The target is alkylmercury lyase.

Target sequence: MEITIQSFDGCPNRDLLEQRLAQALNSCGGDVTIAHHSVETPEDAARVGFRGSPTVLIDGVDPFAEGHAFVGLACRVYRTADGPSGSPSVAQLRAAIKDATTGQGEGSAL

Starting minibinder sequence: SEEAKRLARIKALNYFGSQVMNSLMPILSIEKLDEVQRAINELKTKGGDVDEVAKALAEILKDEKAIKKVEAAYPKAKKLFEEFLKKQ

Here is the predicted structure of the unmutated complex.
């Protein structure tokens, strides 16, 4: 499993995401590789379809993308059970990791 | 150079936007946060600086508490812009 963190330099929510991701992975027994990709300009954001800092991709897929996803060099806001946040919650990250590990579905991948 | 000034401006705006958004998340709806986020991104693209973004956000925000969060982040954002320029 490869997890990519996209962010701009100096984003305080990158550190928050990294902390929550480490917690979410603490119970994961599999191999996980974490890559960091900087997105520093509006042009780079457009080129990669950047949805704001930080973005987490699990095997190249954004598990928190919505249908009208913003693309741009901005601070991303996540909907969590505790309200708006600069990062997905630990619970959201755990669910996304589980879904990626099981192949999306309790019905077919197993 | 002009490209160096542009990059320094964008770096300062990335910092400013992050501080503003983090300060506003506990007190604004997600719809209003989206409005603030989009305004900051638009000005980054159009060549707006920290001063112009702060002014635009004051016009978007109607709540005195929210405006004070923007004002609190402003001095450090300006300082960082100047520091990024000095590294040229």
């Amino acid at each position: 499993m490869e997890i990519t963190i996209q962010s701009f330099d100096g984003c305080p929510n990158r550190d928050l995401l990294e902390q929550r991701l480490a917690q979410a992975l603490n119970s994961c027994g599999g191999d996980v590789t974490i890559a960091h990709h900087s997105v520093e300009t509006p042009e780079d954001a457009a080129r990669v379809g950047f949805r704001g800092s930080p973005t987490v991709l699990i095997d190249g897929v954004d598990p928190f993308a919505e249908g009208h996803a913003f693309v741009g060099l901005a601070c991303r806001v996540y909907r969590t059970a505790d309200g708006p946040s600069g990062s997905p919650s630990v619970a959201q990250l755990r669910a996304a990791i589980k879904d990626a590990t099981t192949g999306q579905g309790e019905g077919s991948a197993l | 150079s002009e490209e160096a000034k542009r990059l320094a401006r964008i770096k300062a705006l990335n910092y400013f936007g992050s501080q503003v958004m983090n300060s506003l998340m506990p007190i604004l709806s997600i719809e209003k946060l989206d409005e603030v986020q989009r305004a900051i991104n638009e000005l980054k693209t159009k060549g707006g600086d920290v001063d112009e973004v702060a002014k635009a956000l004051a016009e978007i925000l109607k709540d005195e508490k929210a405006i004070k969060k923007v004002e609190a982040a402003y001095p450090k954002a300006k300082k960082l812009f100047e520091e990024f320029l000095k590294k040229q």

All structures, and the direction of every change in binding, come from computation and have not been checked by experiment.

The first mutant is Asn41Ser, in the binder's second helix, where the asparagine lies against the target's Phe70 and Gly72 and hydrogen-bonds to the backbone of its Leu73. The change is predicted to be advantageous. Serine keeps the hydrogen bond and gives up the packing, while binder Asn14 and Gln37 lose touch with target Leu73 and Ala74, respectively. A shorter side chain probably fits more easily beside this target loop. Ser41 enters the parent sequence, the best design so far, on which each new mutant is built and against which it is judged.

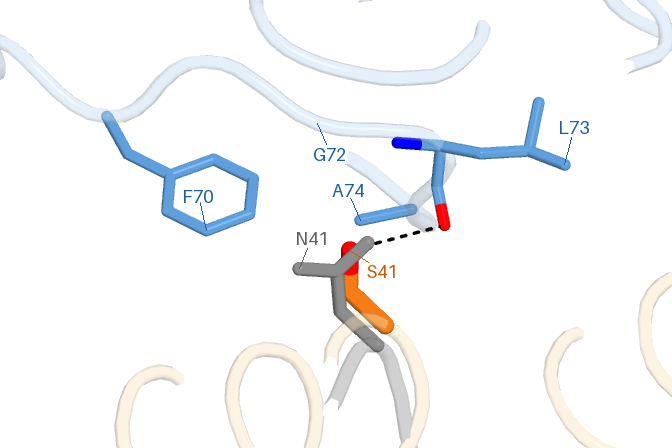
Asn41Ser, with the old side chain in gray, the new one in orange, and target residues Phe70, Gly72, Leu73 and Ala74 in blue. The close-ups each come from a single predicted structure, whose polar contacts are dashed; some don't hold up in repeat predictions, and the text doesn't count them.

Leu28Glu/Ser41Glu alters a binder loop leucine that grazes target Pro84, along with the serine bonded to target Leu73. Predicted affinity falls, and the parent sequence stands. Glu28 remains peripheral, while Glu41 spreads across target Phe70, Gly72, Leu73 and Ala74 without the hydrogen bond. Burying a carboxylate against this uncharged surface may be costly, although the two changes cannot be separated.

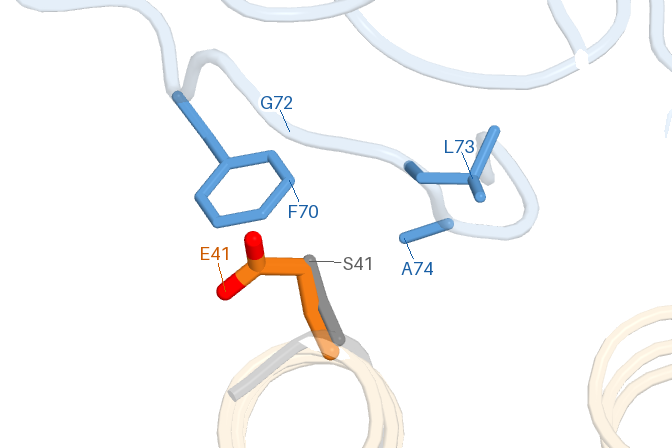
Ser41Glu beside target Phe70, Gly72, Leu73 and Ala74.

Ile10Thr/Asn14Gln/Ser41Ala replaces the same serine and two first-helix residues, Ile10 resting on target Pro42 and Asn14 on target Phe8. The combination is predicted to be severely damaging. Thr10 leaves the proline and only skims target Glu40 and Leu73. Gln14 keeps its contact and reaches target Leu73 and the Glu40 backbone, and Ala41 touches target Phe70 but cannot form the serine's bond. The new contacts may fail to repay the lost hydrophobic packing on Pro42, but no single change can be blamed.

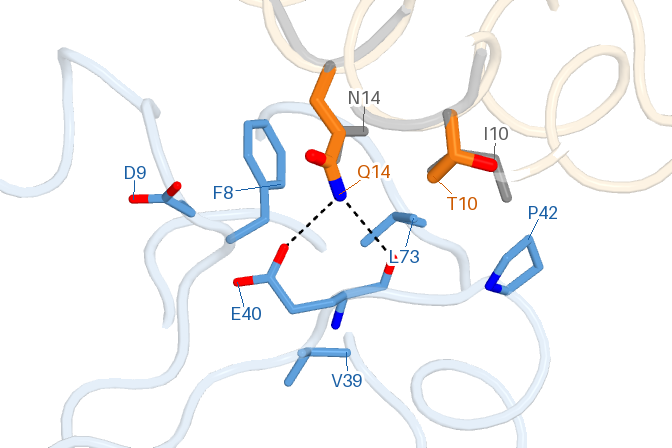
Ile10Thr and Asn14Gln with nearby target residues, including Phe8, Glu40, Pro42 and Leu73.

In Arg38Phe/Lys44Met, both changes fall in the second helix. Arg38 leans on target Phe70, and Lys44 both packs against target Leu73 and hydrogen-bonds to its backbone. This mutant has lower predicted affinity. Phe38 hardly reaches Phe70, which also loses binder Gln37, and Met44 retains only the packing. Methionine can imitate the hydrocarbon stem of lysine but not its bonding tip, which may account for part of the loss.

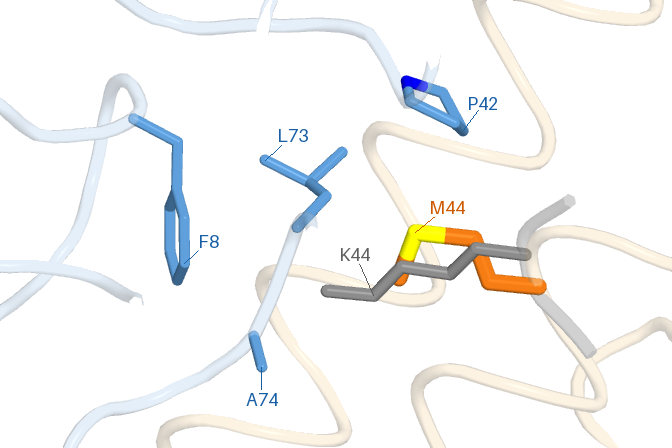
Lys44Met among target Phe8, Pro42, Leu73 and Ala74.

Arg6Ile/Glu31Met/Lys44Leu changes that lysine on target Leu73 together with two salt-bridging residues: Arg6 in the first helix, paired with target Glu43, and Glu31 in the second, paired with target Arg79. Predicted affinity falls steeply. Neither Ile6 nor Met31 finds a lasting partner, and Leu44 touches Leu73 without bonding to it. These sites seem to call for charged or polar groups, though their separate contributions are unresolved.

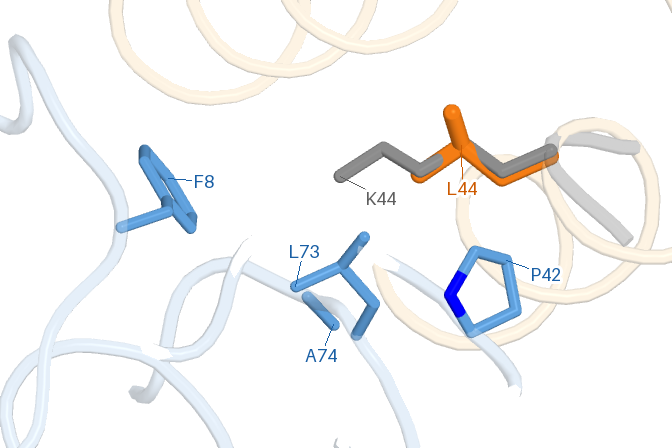
Lys44Leu among target Phe8, Pro42, Leu73 and Ala74.

Asn14Gln/Arg38Glu exchanges binder residues that lie on the target's Phe8 and Phe70 rings, respectively. Predicted affinity is much lower. Gln14 adds a contact with target Leu73, whereas Glu38 disengages. Other second-helix contacts go too: Leu33 leaves target Val77, Gln37 leaves target Phe70, and Ser41 loses its hydrogen bond, although Gln37 gains a bond to the target's Cys75 backbone. The pattern suggests that one or both changes shift how the helix sits.

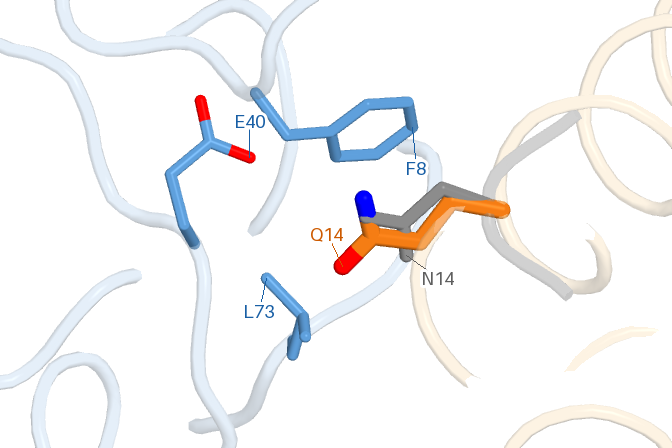
Asn14Gln near target Phe8, Glu40 and Leu73.

Met21Leu/Asp34Gln involves a first-helix methionine that touches target Cys75 and a second-helix aspartate with no stable contact. Predicted affinity rises, and both changes join the parent sequence. Leu21 stays on Cys75, Gln34 brushes target Arg79, and binder Gln37 gains a hydrogen bond to the Cys75 backbone. Leucine may supply similar hydrophobic contact with less flexibility to lose, and glutamine generally suits a helix better than aspartate. Either could explain the gain.

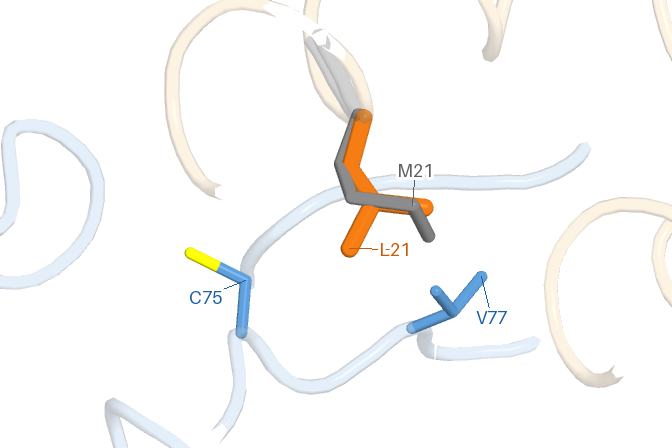
Met21Leu next to target Cys75 and Val77.

Leu28Pro is a single change in the loop between the binder's first two helices, where leucine makes only glancing contact with target Pro84. It is predicted to be highly damaging. Pro28 has no persistent target contact, and nearby binder Met25 comes away from target Val77. Because the leucine touched so little, the likelier cause is that proline's constrained backbone distorts the loop and displaces its neighbors.

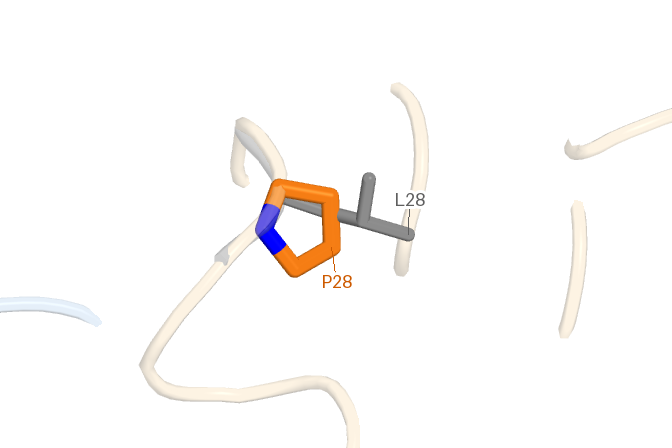
Leu28Pro, with no target residue near enough to be drawn.

Asn22Leu replaces a first-helix amide that hydrogen-bonds to target Asn13. Predicted affinity is lower than that of the parent sequence. The leucine settles against target Pro12 instead, and this nonpolar contact apparently does not make up for depriving Asn13 of its partner.

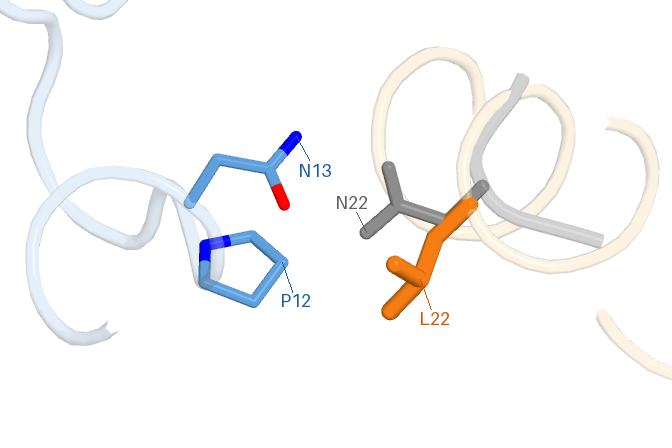
Asn22Leu beside target Pro12 and Asn13.

Ile30Leu/Leu33Phe changes two second-helix residues that share target Val77, with Ile30 also touching target Arg79 and Leu33 target Pro84. Predicted affinity falls sharply. Leu30 now only grazes its partners, and Phe33 keeps Val77 but loses Pro84. All these side chains are hydrophobic, so the fault probably lies in shape, at one position or both.

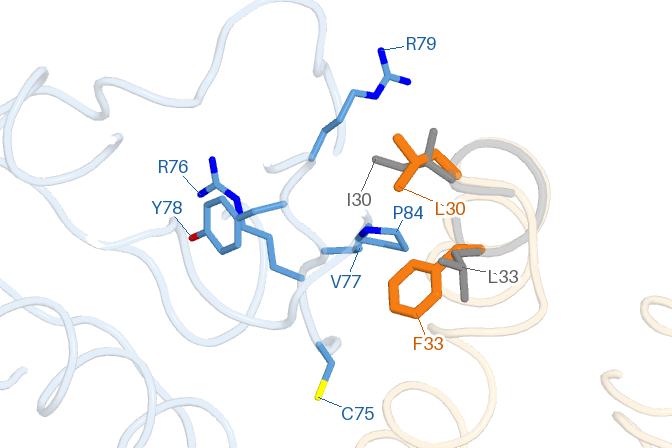
Ile30Leu and Leu33Phe with the target's Cys75 to Arg79 segment and Pro84.

Asn14Val changes only the binder asparagine that rests on target Phe8. The substitution is predicted to be strongly damaging. Valine holds Phe8 and adds target Leu73, but binder Ser18 moves from target Pro12 to Cys75, and binder Leu33 and Arg38 lose target Val77 and Phe70. Glutamine here also reaches Leu73 in two poorly faring mutants, so extra bulk, whether from branching or length, may upset the seating of the binder.

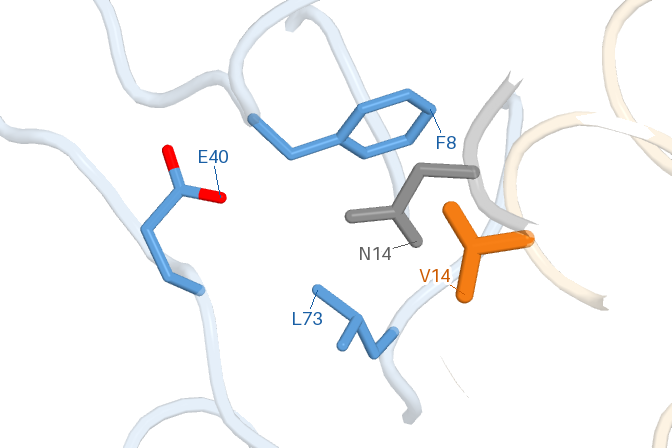
Asn14Val near target Phe8, Glu40 and Leu73.

Lys5Glu/Leu7Lys/Ile30Phe combines two first-helix changes with one at the isoleucine on target Val77 and Arg79. Lys5 has no regular partner, and Leu7 just reaches target Thr41. The mutant is predicted to be advantageous, and all three changes are carried forward. Glu5 and Lys7 make no lasting target contact, while Phe30 spans target Val77, Tyr78 and Arg79, and the salt bridge from binder Glu31 to Arg79 reappears. The broad ring plausibly covers this stretch better than isoleucine or leucine, though the accompanying changes may contribute.

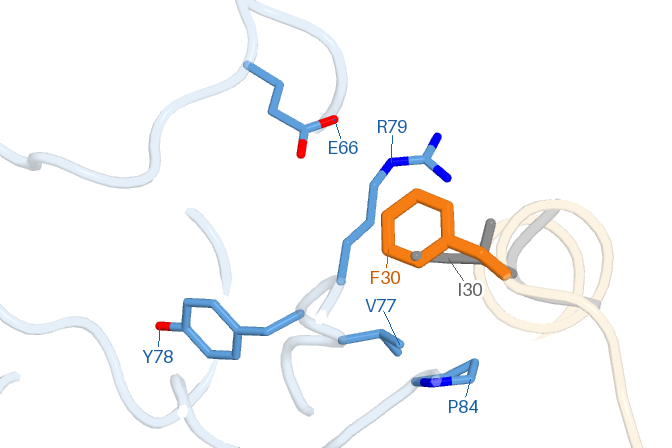
Ile30Phe with target Glu66, Val77, Tyr78, Arg79 and Pro84.

Met25Arg/Gln37Leu alters both contacting helices. Met25 nestles among target Val77, Pro84, Ser85 and Gly86, and Gln37 touches target Phe70 while bonding to the Cys75 backbone. The pair is predicted to be tolerated, with no clear gain, so the parent sequence is kept. Arg25 packs against Pro84 and bonds to its backbone, Leu37 lies on Cys75 and Val77, and binder Leu21 shifts from Cys75 to Val77. The new interactions seem roughly to balance those surrendered.

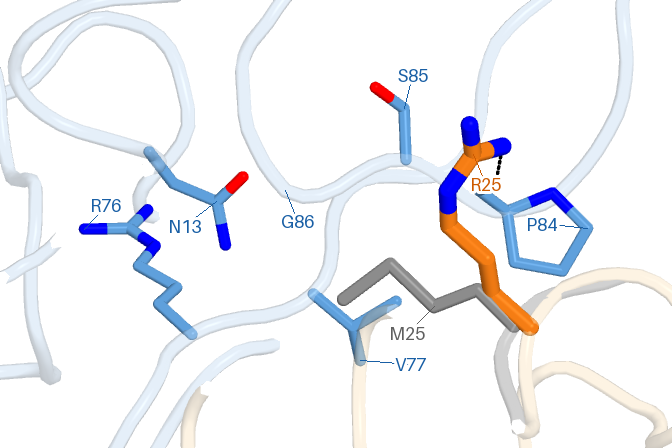
Met25Arg with nearby target residues, including Val77, Pro84, Ser85 and Gly86.

Leu21Lys/Leu28Tyr/Gln37Met replaces the leucine on target Cys75, the loop leucine near target Pro84, and the glutamine that spans target Phe70 and Cys75. Here predicted affinity falls. Lys21 keeps Cys75 and bonds to the target's Arg76 backbone, Tyr28 stays marginal, and Met37 touches Cys75 without a hydrogen bond. Binder Met25 also loses target Val77 and Gly86. That loosening, or partial burial of the lysine's charge, may outweigh the new bond.

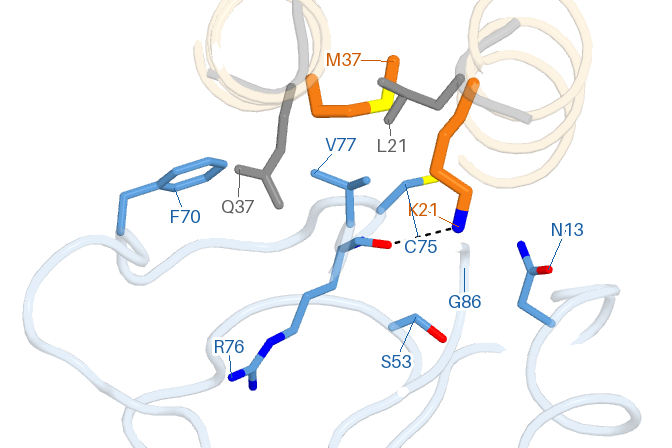
Leu21Lys and Gln37Met with nearby target residues, including Phe70, Cys75, Arg76 and Val77.

Ser41Ala/Lys76Glu changes the serine, which now touches target Phe70 as well as bonding to Leu73, and a lysine in the binder's fourth helix that has no stable target contact. Predicted affinity is essentially unchanged, and neither change is adopted. Ala41 loses the hydrogen bond but fits against target Phe70 and Gly72, while Glu76 stays unengaged. Unless the changes offset each other, small size seems to matter more at position 41 than the bond. This also points to positions 10 and 14 as the likelier source of damage in the earlier Ala41 mutant.

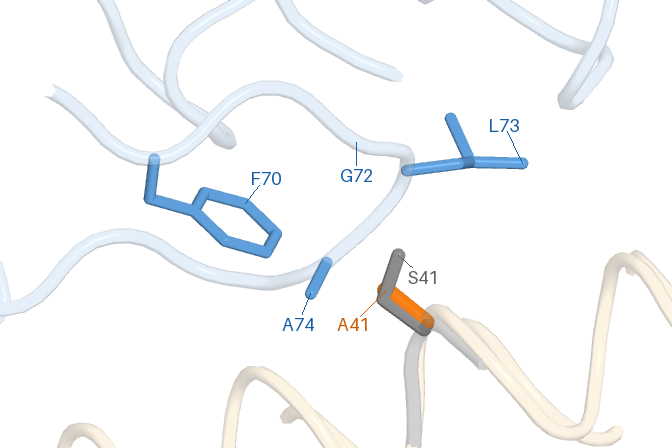
Ser41Ala beside target Phe70, Gly72, Leu73 and Ala74.

Leu13Ile/Met25Arg/Ile60Leu replaces the methionine on target Val77 and Pro84 to Gly86, along with residues of the first and third helices that do not engage the target. Predicted affinity is far lower. Arg25 touches only Pro84 and Ser85, this time without a backbone bond, and Ile13 and Leu60 remain out of contact. Since arginine is tolerated alongside Leu37, its effect may depend on context, or the other two changes may disturb the binder's own packing.

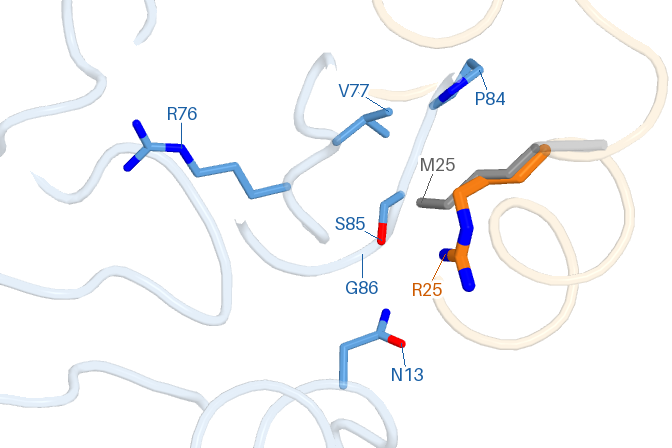
Met25Arg amid target Asn13, Arg76, Val77, Pro84, Ser85 and Gly86.

Ala39Arg/Ala58Lys/Asp63Asn changes residues in the binder's second helix, third helix and a loop, none in sustained contact with the target. The set is predicted to be tolerated, leaving the parent sequence in place. The new side chains find no target partner either, which probably explains why the added positive charge has so little effect.

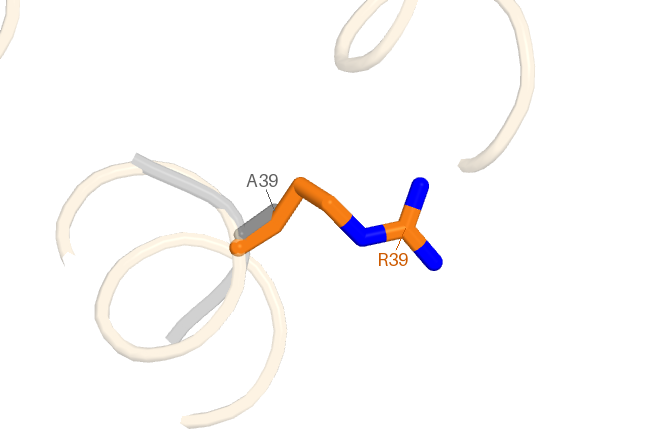
Ala39Arg, with no target residue close enough to appear.

The best design overall carries Lys5Glu/Leu7Lys/Met21Leu/Ile30Phe/Asp34Gln/Asn41Ser. Its predicted affinity is much higher than that of the starting minibinder, and its interface is modelled with confidence.

Final sequence: SEEAERKARIKALNYFGSQVLNSLMPILSFEKLQEVQRAISELKTKGGDVDEVAKALAEILKDEKAIKKVEAAYPKAKKLFEEFLKKQ

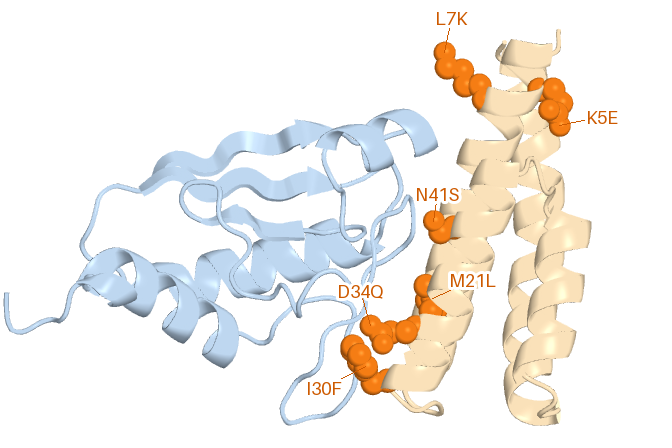
The whole final complex, with the target in pale blue, the binder in pale orange, and side chains that differ from the start as orange spheres.

The predictions favor a binder that lays two helices across a surface made largely of target loops, with well-fitted hydrophobic side chains at one end: Leu21 on target Cys75, Met25 and Leu33 around target Val77 and Pro84, and an aromatic Phe30 along target Val77 to Arg79. Near the target's Phe70 to Leu73 loop, they favor a small residue at binder position 41, serine or perhaps alanine. They also favor keeping Asn14 on target Phe8 and a hydrogen-bonding Asn22 opposite target Asn13.

Evidence from combined changes supports retaining a hydrophobic Ile10 on target Pro42, the long Arg38 on target Phe70, Lys44 bonded to the target's Leu73 backbone, and the salt bridges from Arg6 and Glu31 to target Glu43 and Arg79. Binder Gln37 bonds to the target's Cys75 backbone, although leucine there is tolerated together with Arg25. The predictions argue against proline at binder position 28, bulkier residues at 14, probably glutamate at 38 or 41, and nonpolar replacements for the bonding groups at 6, 22, 31 and 44. Added contact alone is a poor guide to predicted affinity, since a side chain that touches more of this target can loosen the fit elsewhere.